# Side-chain swaps in a minibinder directed at shikimate kinase

The target was shikimate kinase from Bacillaceae.

Target sequence: MIYLIGFMGSGKSTIAGKLSDELNLPYIEMDKAIEEKEKMPISDMFAQFGETYFRKCETHLLKSINEESVVSTGGGVILKEENQDYLSTGTVVFLRASWNTIVSRLQNDQDRPLWKGDLTEKQAIFAVRQPIYESLAHQIIDVDNKSPEEIVNEIMARLKK

Starting binder sequence: MSFKERLFEAWFKILEEALKNVPDEEEREEFKKLFEEGFEEIPEGDFEGMVRFAAALLAAVMQ

Predicted structure:
Amino acid sequence: MIYLIGFMGSGKSTIAGKLSDELNLPYIEMDKAIEEKEKMPISDMFAQFGETYFRKCETHLLKSINEESVVSTGGGVILKEENQDYLSTGTVVFLRASWNTIVSRLQNDQDRPLWKGDLTEKQAIFAVRQPIYESLAHQIIDVDNKSPEEIVNEIMARLKK
Amino acid sequence: MSFKERLFEAWFKILEEALKNVPDEEEREEFKKLFEEGFEEIPEGDFEGMVRFAAALLAAVMQ
Repeated sequence: MIYLIGFMGSGKSTIAGKLSDELNLPYIEMDKAIEEKEKMPISDMFAQFGETYFRKCETHLLKSINEESVVSTGGGVILKEENQDYLSTGTVVFLRASWNTIVSRLQNDQDRPLWKGDLTEKQAIFAVRQPIYESLAHQIIDVDNKSPEEIVNEIMARLKK
Repeated sequence: MSFKERLFEAWFKILEEALKNVPDEEEREEFKKLFEEGFEEIPEGDFEGMVRFAAALLAAVMQ
């Protein structure tokens, strides 16, 4: 099992997709899979059932993955200690982006409605999550100023060690 | 050190960096005390609570 962790906008889904092709492994995008199973957008889950409900769905999905896969995780998957224990049974790859890289990528993505509002709170959440991602990671990949191909090649090289 | 203690130290360093933009020394010291005392009150098993507390306090410093 290969898990990609990192903040939203770090490139997890793009890199996981390319990595799954290179390894000839199934690709799982957790947020999309949860939305498909629950038949509603994550934003509606938060509004109708609260964050705790979504985190339960997230843990349930994580536990249900039985085949060796490349998994793109949600940015908050690390928030439950049970999830951290589960992730650690596989290879955890942290895509580490600077705040400026995150802001730049998400400002150009009109499909991210949660990105509107006060960036101060999001920057605080970003900063607080970094030590947690770092503590879980088997690989830390700095993504600033690198192409997706360079990032995948770096991951592949470390997997062969 | 325990996992909670390592998180405290990492987050305290982040807090100290953010506090460089707070000119009033009494206010800086008050934020540090709020973090130390508030974080200590969070049970070892309440990881989500630790993260929410740290993020909220840091956001308040950054505003």

All structures and binding effects described here were computed, and would need confirmation by experiment.

(1) With the swap E48Q, in the binder's third helix, predicted binding was essentially unaffected. The glutamate had only grazed target R55, L79 and K80, and the glutamine stayed in similarly faint contact with R55 and L79. The negative charge therefore seemed to contribute little in this pose, and the starting design remained the baseline.

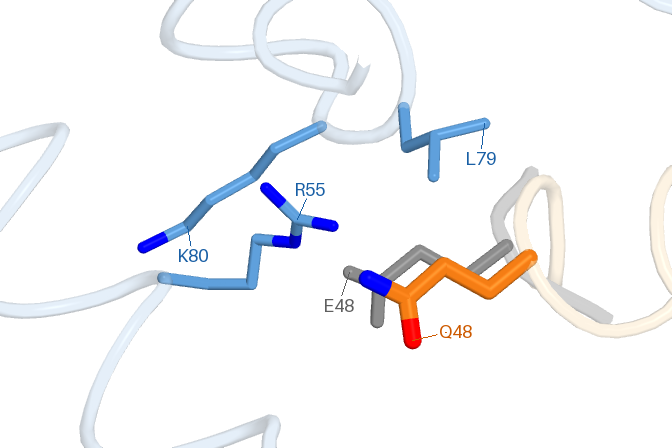
E48Q beside target R55, L79 and K80, with the old side chain in gray, the new one in orange and target residues in blue. Here and below, any dashes link polar atoms that lie close in one sampled model; the text follows the consensus of the predictions, so the two can differ.

(2) Under the E48I variant, the modelled interaction with the target was about the same. Isoleucine brushed target E51 and L79 without settling against either, while binder W11 lost its contact with target I132. A hydrophobic side chain apparently found little to bury itself against here, and the swap was not kept.

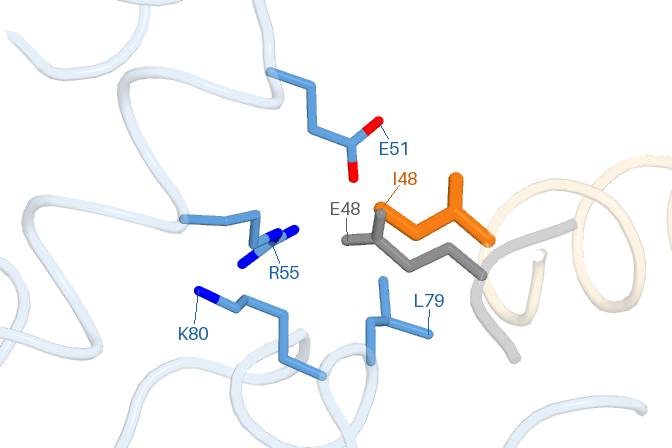
E48I with target E51, R55, L79 and K80.

(3) The Q63D swap, at the binder's C-terminus, compromised predicted affinity. Glutamine had rested against target T120, whereas the shorter aspartate scarcely reached it, and the neighbouring binder M62 also lost contact with T120. The shorter reach probably loosened this end of the interface, and the added charge may have been unwelcome near target D118 and E121. The baseline stood.

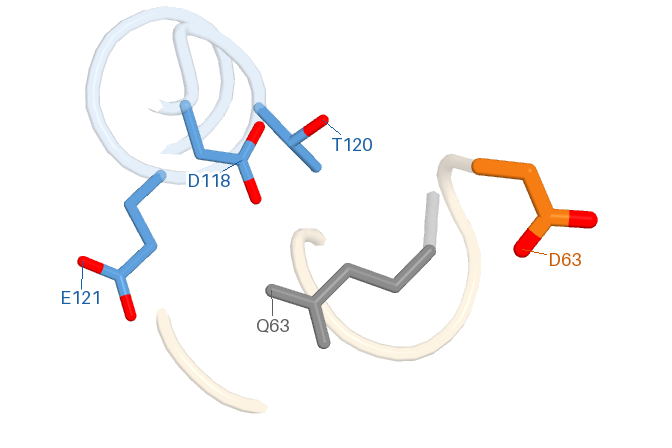
Q63D with target D118, T120 and E121.

(4) V51T, in the third helix, seemed to enhance affinity in the prediction. Threonine has much the same shape as valine, with a hydroxyl in place of a methyl, and it lay against target L79 just as valine had. The differences arose elsewhere: binder F3 gained contact with target I132 and S135, and binder L7 with P131, while binder F47 left I132. A small shift of the first helix may have been responsible, since the local contacts did not explain the gain. This variant became the baseline.

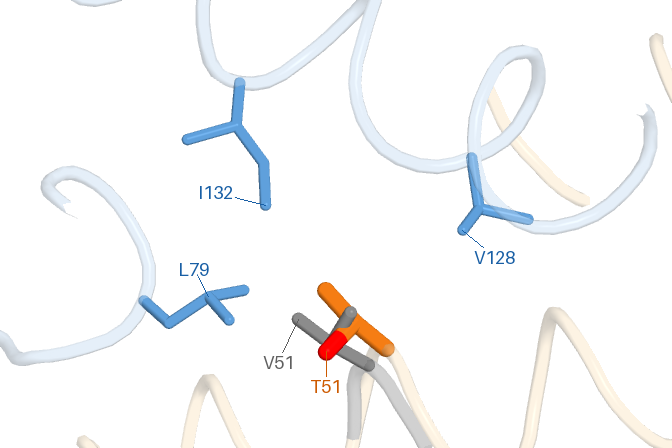
V51T with target L79, V128 and I132.

(5) With F47V, near the start of the third helix, predicted binding improved. Phenylalanine had spanned target L79, E81 and Q84, and valine retained only L79. Binder F3 now met Q84, while the contacts that F3 and L7 had gained in the previous variant disappeared. The valine may have satisfied the leucine without pressing an aromatic ring against polar neighbours, although the contacts alone did not establish this. F47V joined V51T in the baseline.

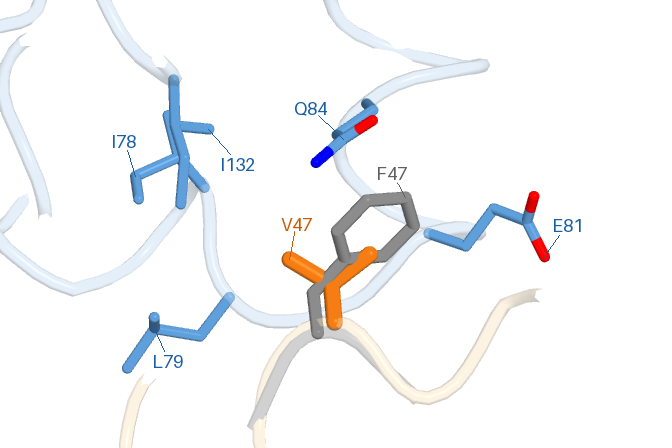
F47V with target I78, L79, E81, Q84 and I132.

(6) Under the variant combining I14W, G45N, T51L and A59N, the predicted interaction was strongly disfavoured. No reliable pose emerged, so the new contacts could not be read. In the baseline, binder I14 had met target A127 and P131, T51 had met L79, and A59 had met E121, while the loop residue G45 skimmed E81. Every swap added bulk, which suggested crowding, but none could be blamed individually. The variant was discarded.

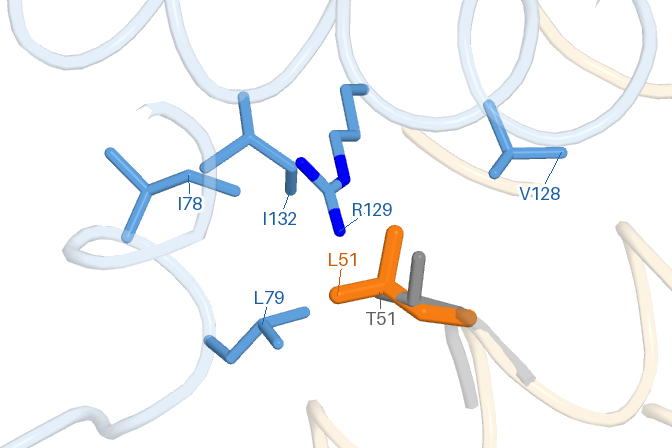
T51L with target I78, L79, V128, R129 and I132.

(7) Together, A10F, E48D, T51S and R52E severely compromised predicted affinity. Again the complex could not be modelled with confidence. Binder A10 had lain against target P131, where a phenyl ring may not have fitted, and serine removed a methyl from position 51, beside target L79. Binder E48, whose backbone was hydrogen-bonded to that of L79, already sat near the like charge of target E51. R52E put a further acid at a position that had grazed that same glutamate. These possible costs could not be separated, and the baseline was retained.

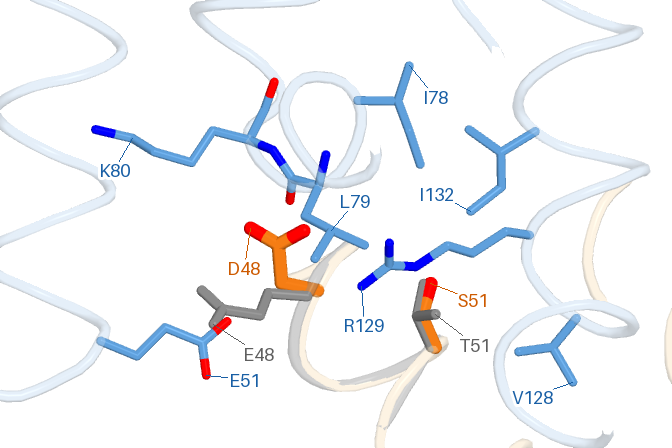
E48D and T51S, laid onto the earlier design's pose, with target E51, I78, L79, K80, V128, R129 and I132.

(8) A55L, in the third helix, seemed to diminish modelled affinity sharply. The binder's alanine had fitted against target I125, and with leucine in its place no dependable pose was found. As this swap was made alone, the loss could be assigned to it. The likeliest reading was that the helix approached the target too closely here to admit a larger side chain, even a hydrophobic one. Alanine was kept.

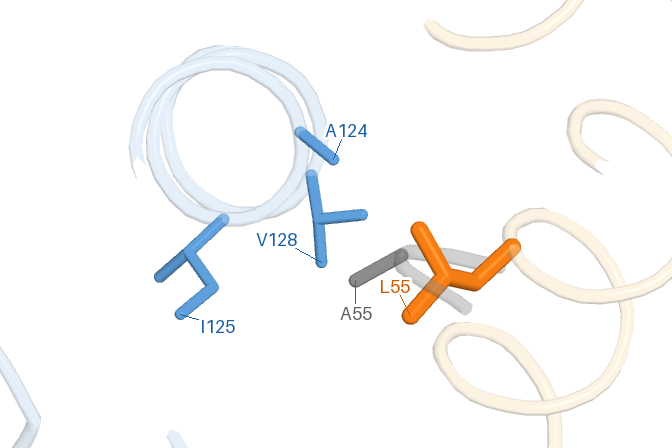
A55L with target A124, I125 and V128.

(9) With L58F, further along the same helix, predicted binding suffered. Leucine had sat against target A124, but phenylalanine leaned on V128 instead. Binder T51 also gained contact with V128, while binder E48 lost its packing with L79. The rigid ring may have nudged the helix out of its preferred seat, and leucine stayed in the baseline.

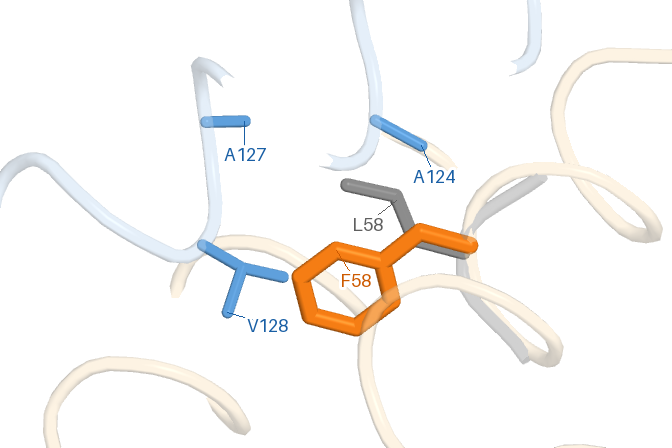
L58F with target A124, A127 and V128.

(10) When E48Q was tried on the baseline carrying F47V and V51T, the predicted interaction was again about the same. Glutamine replaced the like-charge approach to target E51 with a hydrogen bond and preserved the backbone hydrogen bond to L79, but it no longer nestled against that leucine. The better polar pairing and the lost packing may have cancelled. The swap was not adopted.

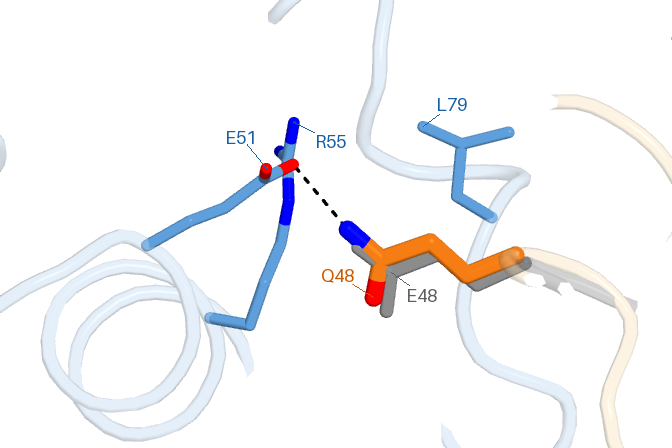
E48Q with target E51, R55 and L79.

(11) The set W11I, E48Y, T51W and A55W greatly compromised computed affinity. It left no trustworthy pose. Isoleucine could not supply the side-chain hydrogen bond that binder W11 had made to the backbone of target V128. The other swaps placed large rings at positions facing target L79 and I125. Given the result with A55L, tryptophan at binder position 55 was a plausible cause, though it was not isolated here. The baseline was unchanged.

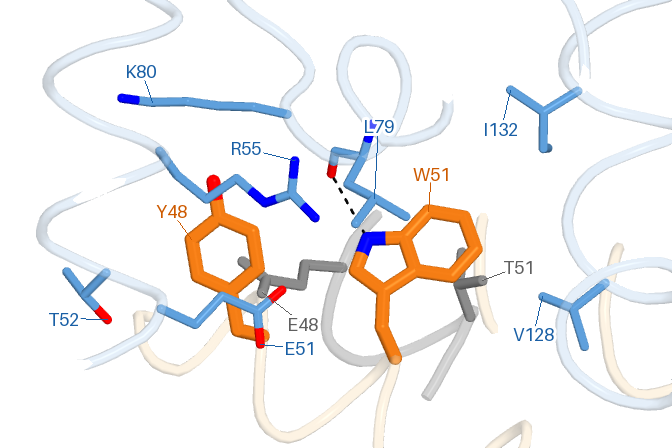
T51W and E48Y with target E51, T52, R55, L79, K80, V128 and I132.

(12) W11Q, in the first helix, seemed to leave predicted affinity intact. Like the indole NH of tryptophan, the glutamine amide can donate a hydrogen bond, and it kept both the bond to the target's V128 backbone and the packing against that residue. Its contact with target I132 was lost, as was that of binder F3 with Q84. The large ring thus appeared dispensable when a donor remained, but the swap was not carried forward from this variant.

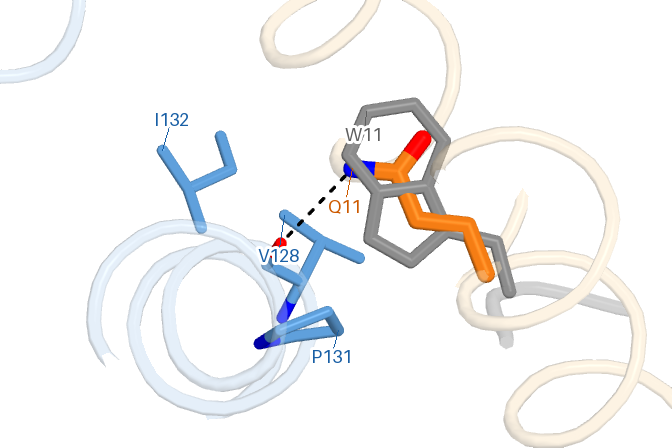
W11Q with target V128, P131 and I132.

(13) With F3L, L7I, I14M and A54I combined, predicted binding suffered heavily. Binder L3 only skirted target Q84 and S135, where F3 had rested on Q84. The others kept their target partners: I7 met I132, M14 met A127 and P131, and I54 met V128. In the third helix, binder T51 gained V128 and binder A55 gained A124, while L58 lost A124. The added bulk at position 54 may have displaced that helix, but these modest changes did not clearly account for so large a loss. The variant was set aside.

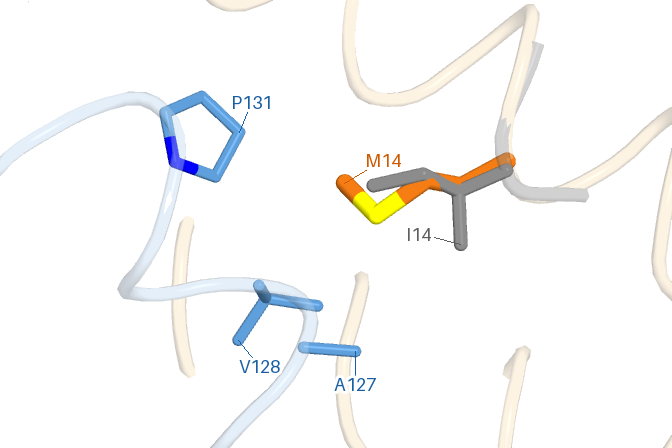
I14M with target A127, V128 and P131.

(14) Under the E48D variant, the modelled interaction was essentially unaffected. Aspartate reproduced the glutamate's packing and backbone hydrogen bond with target L79, along with its unfavourable proximity to target E51. A backbone bond needs no particular side chain, which may partly explain the tolerance at this position. The result also made E48D an unlikely sole cause of the loss in variant 7. Glutamate was retained.

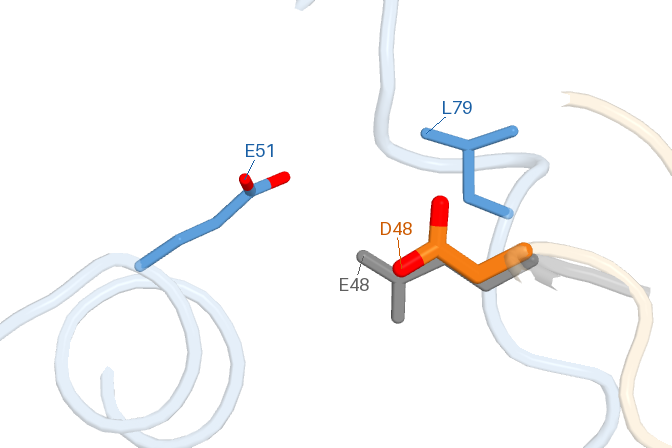
E48D with target E51 and L79.

(15) The first-helix swaps F3R, R6K, W11Q and I14V together boosted predicted affinity. Whereas binder F3 had touched target Q84, arginine lay along E81 and formed salt bridges with E81 and D85. Binder Q11 held the hydrogen bond to the V128 backbone, V14 kept the contacts with A127 and P131, and position 6 had no lasting target contact before or after. Binder E48 gained packing with target E51 and a salt bridge with target R55, although binder E44 came near the like charge of E81. The arginine's pairing with an acidic patch was an attractive explanation, but it was never tested alone. All four swaps entered the baseline.

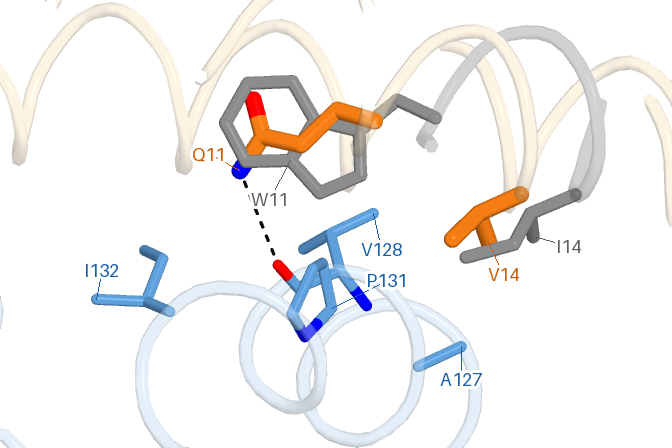
W11Q and I14V with target A127, V128, P131 and I132.

(16) R3H, E48I, A54M and M62E together seemed to diminish predicted affinity greatly. Histidine, shorter than arginine and mostly neutral, still touched and hydrogen-bonded to target E81 but made no salt bridges. Binder I48 kept only the packing with L79, losing the backbone bond and the salt bridge to target R55. Binder M54 still met V128, while E62 retained T120 but gave up Q123 and A124. Binder L7 and A59 also parted from target I132 and E121, respectively. The damage was spread across the interface and could not be assigned to one swap, and the baseline stood.

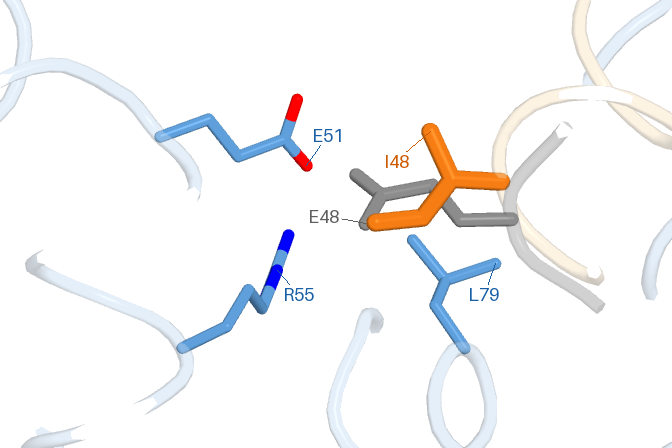
E48I with target E51, R55 and L79.

The best design overall was variant 15, which carried F3R, R6K, W11Q, I14V, F47V and V51T. It was predicted to bind far better than the starting design, with a confidently modelled interface.

Final binder sequence: MSRKEKLFEAQFKVLEEALKNVPDEEEREEFKKLFEEGFEEIPEGDVEGMTRFAAALLAAVMQ

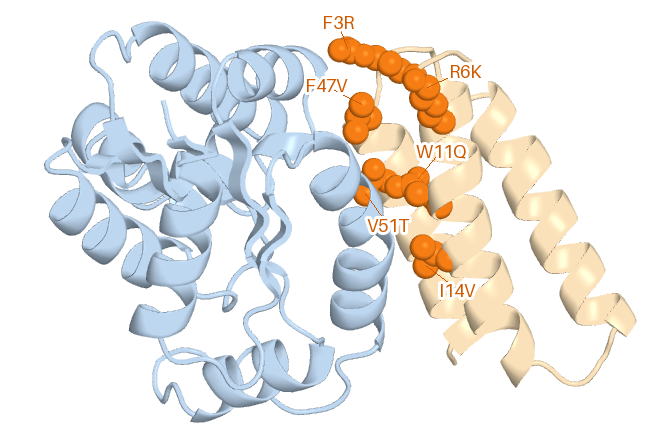
The whole final complex, with the target in pale blue, the binder in pale orange and the side chains that differ from the start as orange spheres.

The predictions favoured compact side chains against the target's hydrophobic surface. Binder V47 and T51 covered target L79, with T51 also reaching V128 and I132. Alanines at binder positions 10, 54, 55 and 59 lay against P131, V128, I125 and E121, respectively. Medium-sized hydrophobic residues completed the fit: L7 against I132, V14 against A127 and P131, L58 against A124 and V128, and M62 against T120, Q123 and A124. At position 11, either glutamine or tryptophan served as a donor to the target's V128 backbone.

Around this core, the favoured design paired binder R3 with target E81 and D85, binder R52 with target E51, and binder E48 with target R55, although none of these pairs was tested alone in that design. Position 48 also bonded to L79 through its backbone, and had tolerated several single swaps in earlier baselines. The predictions argued most clearly against a larger residue at binder position 55, and also against phenylalanine at 47 or 58 and aspartate at 63. Added bulk at 10, 51 or 54 appeared only in combinations, all of which fared badly, so it warranted caution on less direct evidence.